# Substitutions in an antibody Fv directed at a sliding clamp

The target was DNA polymerase sliding clamp 1 (pcn1) from Pyrobaculum aerophilum.

Target sequence: MAKQVLTYIDAKEFAYIIDSISVLVEEANFLIRNDGLYLRALDVSRTAMVDLAIPKESFEEFPEVEELRFGLNFKELKKLLRRVKKGDKISMEFEEGRVRIKLIGKSVRSIVVPSIEVVGEELPTPKVVYTAMVKAASDVLATAVKDADAVADEVKFEASEEALIISASSDKGEVEVKLDKNSELVYEFDVKEPASARFSLEYLVDITSKTSKISDIVTIELATAKPIYLSFDIPAGGKISYFIAPRVE

Starting Fv, with its heavy chain (HC) and light chain (LC) each numbered sequentially: VH: QVQLQQSGPGLVKPSQTLSLTCAISGDSVSSNSAAWNWIRQSPSRGLEWLGRTYYRSKWYNDYAESVKSRITINPDTSKNQFSLQLNSVTPEDTAVYYCARDLGPQASMEDYFGTGAFDIWGQGTMVTVSS VL: DIQMTQSPSSLSASVGDRVTITCRTSQSISSYLNWYQQKPGKAPKLLIYAASSLQSGVPSRFSGSGSGTDFTLTISSLQPEDFATYYCQQSYTFGQGTKVEIK

Structure prediction before any mutation:
């Protein structure tokens, strides 16, 4: 039987990726195709979607398969990944009903976890036409949503031709963060049409906190009263991204 | 208050083109949060979605596979209307035709997988295809 | 293709009765099923969206529930104006309808 193994050189980075996915879900299906590793999942409330794509070129070792699908529970995987050291590699060997996971560093540590059945159909790409795009420092977004969370349970994003405004208001207070298009912290700014939408803060603080450990740059896409799209380039290649449905106005 | 008002002939001969218009008041056909649909209803097929048009920086159309080769839906921004044209009709196209708006923003990602709720409907136009 | 089956296809009920209509889908999809009321000669009217959300202006005696492949519309106390045909809808597919009649 042909060996079905993938190996990712940076186990620490892989751990951050798993942490970022686990903000939304406790378990999900991974899909291995001949060109990469994929995952797409909705949270329980169906208000947020995570999308992972890592091309095969980002792996030191990658299976030669048409398609391999496996479900994992992230609780046990995260326990192993807490022990990752700088310089470790992570290897996953796919066996019938099981996945053998190795942390490869000064020593080799391994665990075998079951491949679980996660029920659900493949999710389509959301049908949204965005009118505003801002590429900015990811820690600026993380700080802005954390500040908003201190005063409210929802946040407003407003894109104009001049700036992106992130704001929240309640009887506890008000927060406003303005990212001027000319700021040193804004790397790209493309607003074809002004956009305004409000979002729950339920996941945003954790998403931005976890993903800022993966990428220093976030791409933010908006359209009036449409899901926000947040994407983060993975240094070794690929992308982790999120859609969050807007609050109804 | 958003309202949809339909107009068009109620009798069309076989092989000709069925043509209907839906006028919008209280909203814009180019609204970036709406989509404008045609749906028909007959005793044999029940309610059947035909297609939609919507504006998101440019115009888009989606058509049901069953009519894709025969259908055209066009917006008219100057009159704030949208139209249905269905070519080469047969008696099987006899139905009540409705225009409808997709329900506005939802709090769920699944609204964006191409599913929607039709929250505003036109009054309906009975179209008979008969010689 | 999603197939949608409503049960029952028709029912007879009296004013004040509790009425339950079900809709089954051929595939497990998330919570997105909509319910419509249609009176003779009139366009359908949206009652419930996203399985359980009440549309603005719809009386609170209407409620929706369900997930997966099984969804339910409930009328807690049937009124004279509720005699109509009810449709479920998901994506671009409608159920065949359930007619609620007096008797």
């Amino acid at each position: 039987m042909a060996k079905q193994v993938l190996t990712y050189i940076d186990a620490k980075e892989f751990a951050y990726i798993i942490d970022s996915i686990s903000v939304l879900v406790e378990e999900a299906n991974f899909l291995i195709r001949n060109d990469g590793l994929y995952l797409r999942a909705l949270d329980v409330s169906r208000t947020a979607m995570v999308d992972l794509a890592i091309p095969k070129e980002s792996f030191e070792e990658f299976p030669e398969v048409e398609e391999l699908r496996f479900g994992l529970n992230f609780k046990e995987l995260k326990k192993l990944l807490r022990r990752v050291k700088k310089g470790d590699k992570i290897s996953m060997e796919f066996e019938e009903g099981r996945v053998r996971i190795k942390l490869i560093g000064k020593s080799v540590r391994s665990i075998v976890v079951p491949s679980i059945e996660v029920v659900g159909e493949e999710l389509p790409t959301p049908k949204v036409v965005y009118t505003a795009m801002v590429k900015a420092a990811s820690d600026v977004l993380a700080t802005a949503v954390k500040d908003a969370d201190a005063v409210a349970d929802e946040v407003k994003f407003e894109a104009s031709e001049e700036a992106l405004i992130i704001s929240a208001s309640s009887d506890k207070g008000e927060v406003e963060v303005k990212l001027d298009k000319n700021s040193e912290l804004v790397y790209e700014f493309d607003v074809k049409e002004p956009a305004s939408a409000r979002f729950s803060l339920e996941y945003l603080v954790d998403i931005t906190s976890k993903t800022s450990k993966i990428s220093d740059i976030v791409t933010i896409e908006l359209a009036t009263a449409k899901p926000i799209y947040l994407s983060f380039d993975i240094p070794a290649g690929g992308k982790i991204s999120y859609f969050i449905a807007p609050r109804v106005e | 208050q958003v309202q949809l008002q339909q107009s068009g002939p109620g009798l069309v001969k076989p092989s000709q083109t069925l043509s209907l218009t839906c006028a919008i008041s209280g909203d814009s056909v180019s609204s970036n949060s709406a989509a404008w649909n045609w749906i028909r209803q007959s005793p044999s097929r029940g309610l059947e979605w035909l297609g939609r048009t919507y504006y998101r920086s440019k115009w888009y159309n989606d058509y049901a596979e069953s009519v894709k080769s025969r259908i055209t839906i066009n917006p008219d921004t100057s009159k704030n209307q949208f139209s249905l044209q269905l070519n080469s009709v047969t008696p099987e196209d006899t139905a009540v035709y409705y225009c409808a708006r997709d329900l506005g923003p939802q709090a769920s990602m699944e609204d964006y997988f191409g599913t929607g709720a039709f929250d505003i409907w036109g009054q309906g136009t009975m179209v008979t295809v008969s010689s | 293709d999603i197939q949608m089956t409503q049960s029952p296809s028709s029912l007879s009920a009296s004013v004040g009765d509790r009425v339950t209509i079900t809709c089954r889908t051929s595939q497990s999809i998330s919570s997105y099923l909509n319910w419509y009321q249609q009176k003779p000669g009139k366009a359908p009217k949206l009652l419930i969206y996203a399985a359980s959300s009440l549309q603005s202006g719809v009386p609170s005696r209407f409620s929706g529930s369900g997930s997966g492949t099984d969804f339910t519309l409930t009328i807690s106390s049937l009124q004279p104006e509720d005699f109509a045909t009810y449709y479920c809808q998901q994506s671009y597919t409608f159920g065949q309808g359930t007619k609620v009649e007096i008797k």

All structures and substitution effects were inferred from computed predictions rather than measured.

## CDR-H3 and the light-chain loops

The first step combined HC L to E at position 103 and P to S at position 105, both in CDR-H3, with LC S to Y at position 91 in CDR-L3. All told, this variant was predicted to bind slightly more weakly than the starting design, which remained the reference, the best design so far. Neither could be placed reliably on the target, so contacts could not explain the difference.

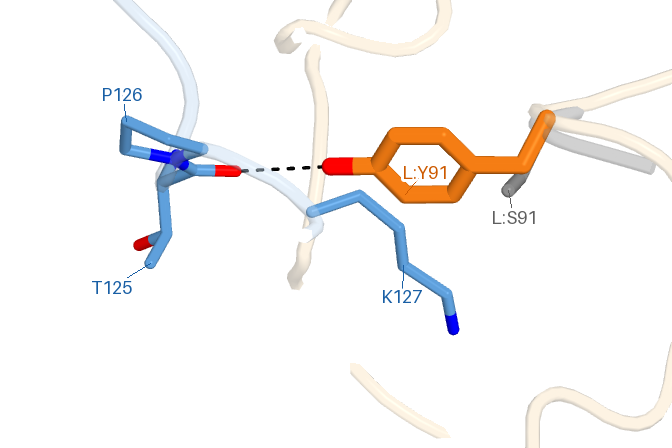
LC S to Y at position 91 near target T125, P126 and K127, with the old binder laid onto the new pose, the old side chain gray, the new one orange and target residues blue. Dashes in these pictures mark polar contacts in a single prediction; the description keeps to bonds found in a majority of the models.

The next step paired the same HC substitutions with LC A to Y at position 50 in CDR-L2. The prediction was a slight improvement, and this variant became the reference. A defined pose emerged, although HC E103 and LC Y50 made no consistent target contact and HC S105 only grazed target V248. Any benefit was probably indirect and could not be assigned to one substitution.

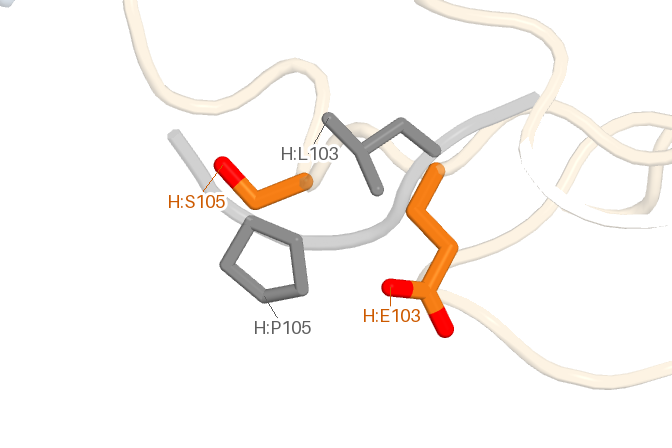
HC P to S at position 105 and L to E at position 103, with the old binder laid onto the new pose.

With HC E to A at position 110 and LC Y to A at position 50, the binder was expected to bind less avidly than the reference. HC E110, in CDR-H3, had lain against target R46 and formed a salt bridge with it, which alanine could not do. That loss may have contributed to the variant's uncertain placement, but so may the LC reversion.

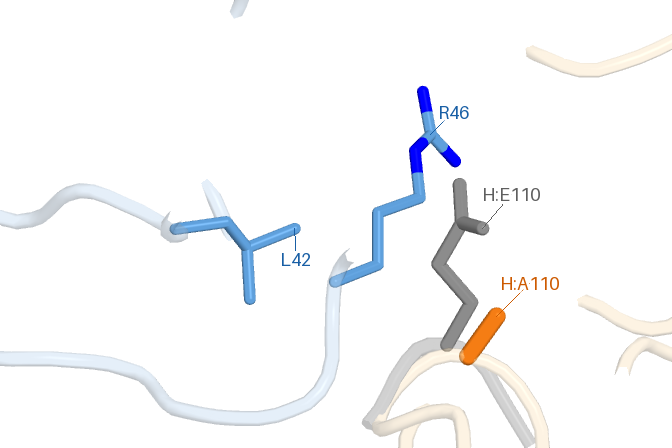
HC E to A at position 110, with target L42 and R46.

Following HC T to Y at position 115, again with LC Y to A at position 50, modelled binding was weaker than that of the reference. Neither HC T115, in CDR-H3, nor LC Y50 had touched the target steadily, and the variant had no dependable pose. The contacts left this decline unexplained.

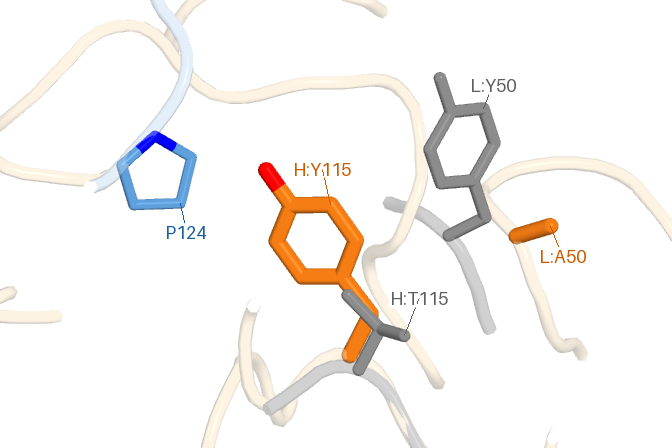
HC T to Y at position 115 and LC Y to A at position 50, with target P124.

Another step joined LC Y to W at position 92, in CDR-L3, to LC Y to A at position 50. Overall, the variant was predicted to bind more weakly, and the reference stood. Neither tyrosine had made a lasting target contact, yet the pose became uncertain. Changing their size may have disturbed the loops themselves.

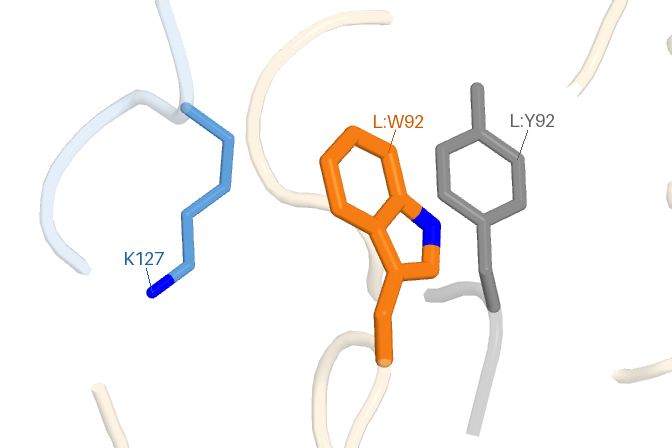
LC Y to W at position 92, with target K127.

For LC S to E at position 91 alone, the computed outcome was a large improvement, and the variant became the reference. The serine had hydrogen bonded to target K127, whereas the glutamate formed a salt bridge with it. Pairing a carboxylate with the lysine's positive charge apparently outweighed the packing lost elsewhere, between HC Y60 and target T224 and between HC F113 and target L123. Neither serine nor the tyrosine tried earlier could supply that charge.

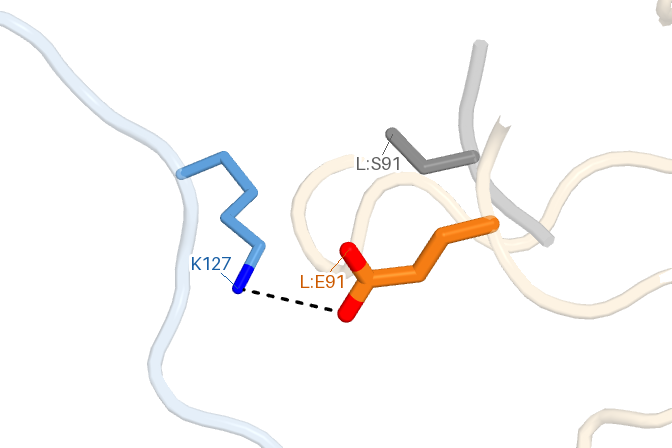
LC S to E at position 91, with target K127.

## The hydrophobic patch and its charged surroundings

With HC Y to W at position 112, LC Y to A at position 50 and LC E to S at position 91, the binder was expected to bind far less avidly than the reference. HC Y112, in CDR-H3, had made a backbone-to-backbone hydrogen bond with target K127 and rested against target K226, P227 and P246. The variant could not be positioned with confidence. A bulkier indole may have fitted poorly among the prolines, but the LC reversions also removed both earlier light-chain changes, including the glutamate that paired with K127.

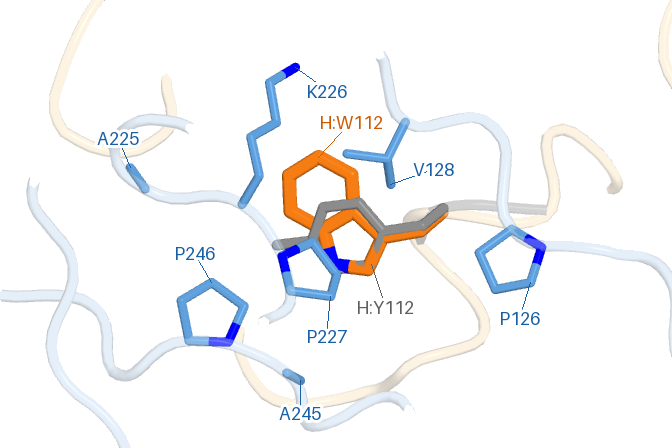
HC Y to W at position 112, with target residues including K226, P227 and P246.

Following HC K to E at position 58, together with the same LC reversions at positions 50 and 91, predicted binding fell far below that of the reference. HC K58, in CDR-H2, had formed a salt bridge with target E193 and leaned on target T224. A glutamate there would be expected to repel E193, but no reliable pose showed this, and the reversions might have accounted for the decline by themselves.

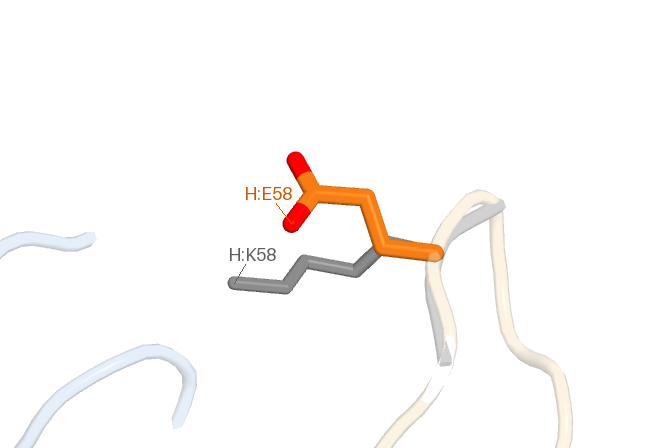
HC K to E at position 58, with the old binder laid onto the new pose.

HC M to I at position 109 was then combined with both LC reversions. Taken together, these substitutions gave far weaker modelled binding than the reference. From CDR-H3, M109 had nestled into a largely hydrophobic patch formed by target L42, T47, A48, P126, P227, F243, I244 and A245, while its backbone hydrogen bonded to that of target R46. A β-branched isoleucine might not reach as far as flexible methionine, although the unresolved pose and the reversions left that idea untested.

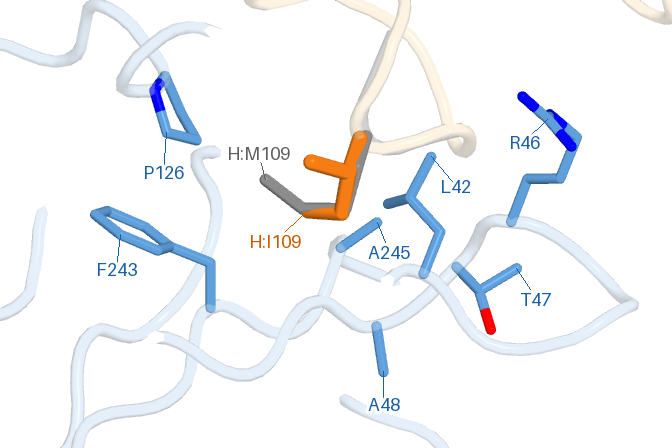
HC M to I at position 109, with target L42, R46, T47, A48, P126, F243 and A245.

For LC S to R at position 31, again with both LC reversions, the prediction was a large weakening relative to the reference. LC S31, in CDR-L1, had only brushed target E121. Arginine could in principle have paired with that acidic residue, but the variant had no settled pose, and any such attraction did not rescue the combination.

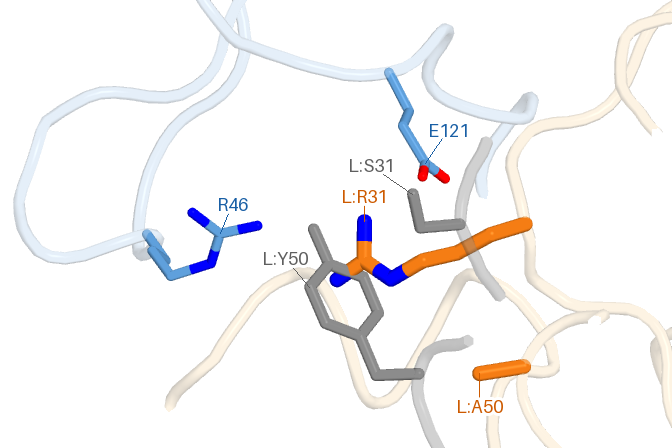
LC S to R at position 31 and Y to A at position 50, with target R46 and E121.

With HC A to P at position 107 and the same two LC reversions, the binder was expected to hold the target much less tightly than the reference. HC A107, in CDR-H3, had made only glancing contact with target R46, T47, A245, P246 and V248. Proline might have distorted the loop leading to HC M109, but the placement was uncertain and its effect was inseparable from the reversions.

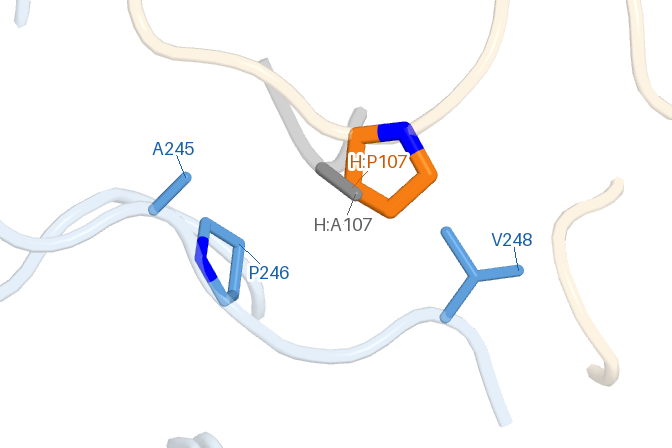
HC A to P at position 107, with target A245, P246 and V248.

## The target's C-terminal segment

Following HC Q to P at position 106 alone, the binder was predicted to bind more strongly, and it became the reference. Both glutamine and proline lay against target V248, so no new contact explained the gain. Proline may have stiffened CDR-H3 in a suitable conformation while presenting a nonpolar ring to the valine.

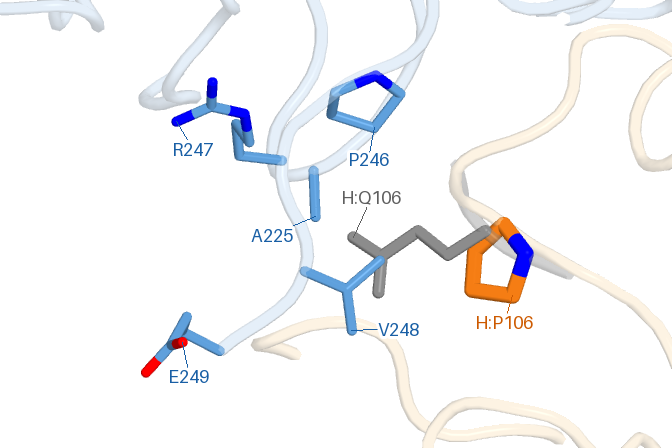
HC Q to P at position 106, with target A225, P246, R247, V248 and E249.

The next step made a single CDR-H2 substitution, HC R to F at position 56. All told, this variant was computed to bind far more weakly than the reference. The arginine had scarcely met target T224 and A225, whereas the phenylalanine sat against target A225, P246, R247 and V248. HC S57 also gained packing with target E249 and a hydrogen bond to its backbone.

However, HC K58 lost its salt bridge with target E193 and its packing against target T224, and HC Y60 lost its hydrogen bond to the T224 backbone. HC R52 also came close to the like-charged target K226. The added hydrophobic contact seemingly came at the cost of more valuable polar interactions.

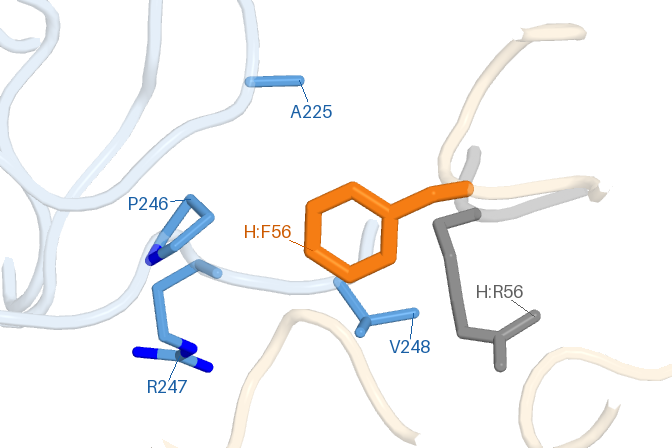
HC R to F at position 56 near target A225, P246, R247 and V248, with the old binder laid onto the new pose.

## The target loop around P124

For HC F to W at position 113 with LC S to L at position 30, the modelled outcome was a large loss relative to the reference. HC F113, in CDR-H3, had fitted against target L42, M49, P124 and P126, while LC S30, in CDR-L1, had skimmed target E121, E122 and P124. The variant lacked a trustworthy pose. Tryptophan may have been too large, or leucine ill suited to its acidic neighbours, but neither was tested alone.

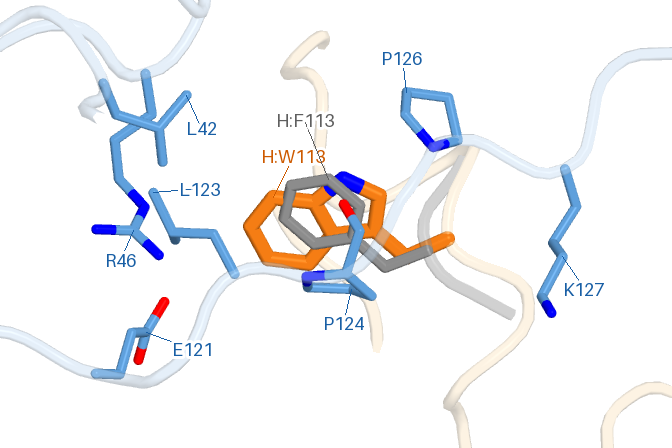
HC F to W at position 113, with target residues including L42, P124 and P126.

## The interface as a whole

The best design carried HC L to E at position 103, P to S at position 105 and Q to P at position 106, with LC A to Y at position 50 and S to E at position 91. It was predicted to bind far more strongly than the starting design, through a confidently modelled interface.

Final sequence: VH: QVQLQQSGPGLVKPSQTLSLTCAISGDSVSSNSAAWNWIRQSPSRGLEWLGRTYYRSKWYNDYAESVKSRITINPDTSKNQFSLQLNSVTPEDTAVYYCARDEGSPASMEDYFGTGAFDIWGQGTMVTVSS VL: DIQMTQSPSSLSASVGDRVTITCRTSQSISSYLNWYQQKPGKAPKLLIYYASSLQSGVPSRFSGSGSGTDFTLTISSLQPEDFATYYCQQEYTFGQGTKVEIK

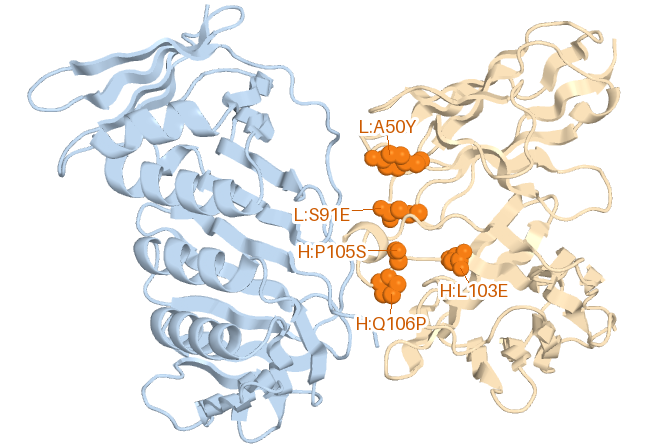
The final complex, with the target pale blue, the binder pale orange and side chains that differ from the start as orange spheres.

The predictions favored an interface centred on CDR-H3, with flexible, nonpolar HC M109 and aromatic HC Y112 and F113 covering the target's hydrophobic surface. Complementary charges surrounded it: LC E91 for target K127, HC E110 for target R46 and HC K58 for target E193. HC Y54 and Y60 added hydrogen bonds to target K226 and T224, respectively.

The best-supported preferences were glutamate at LC position 91, proline at HC position 106 and arginine over phenylalanine at HC position 56, since each was tested alone. The predictions also favored keeping LC Y50 despite its lack of steady contact, because no design with alanine there had a reliable pose. They argued against trading the CDR-H2 polar contacts for extra packing and, more tentatively, against removing paired charges, enlarging the central aromatic residues or placing a branched side chain at HC position 109.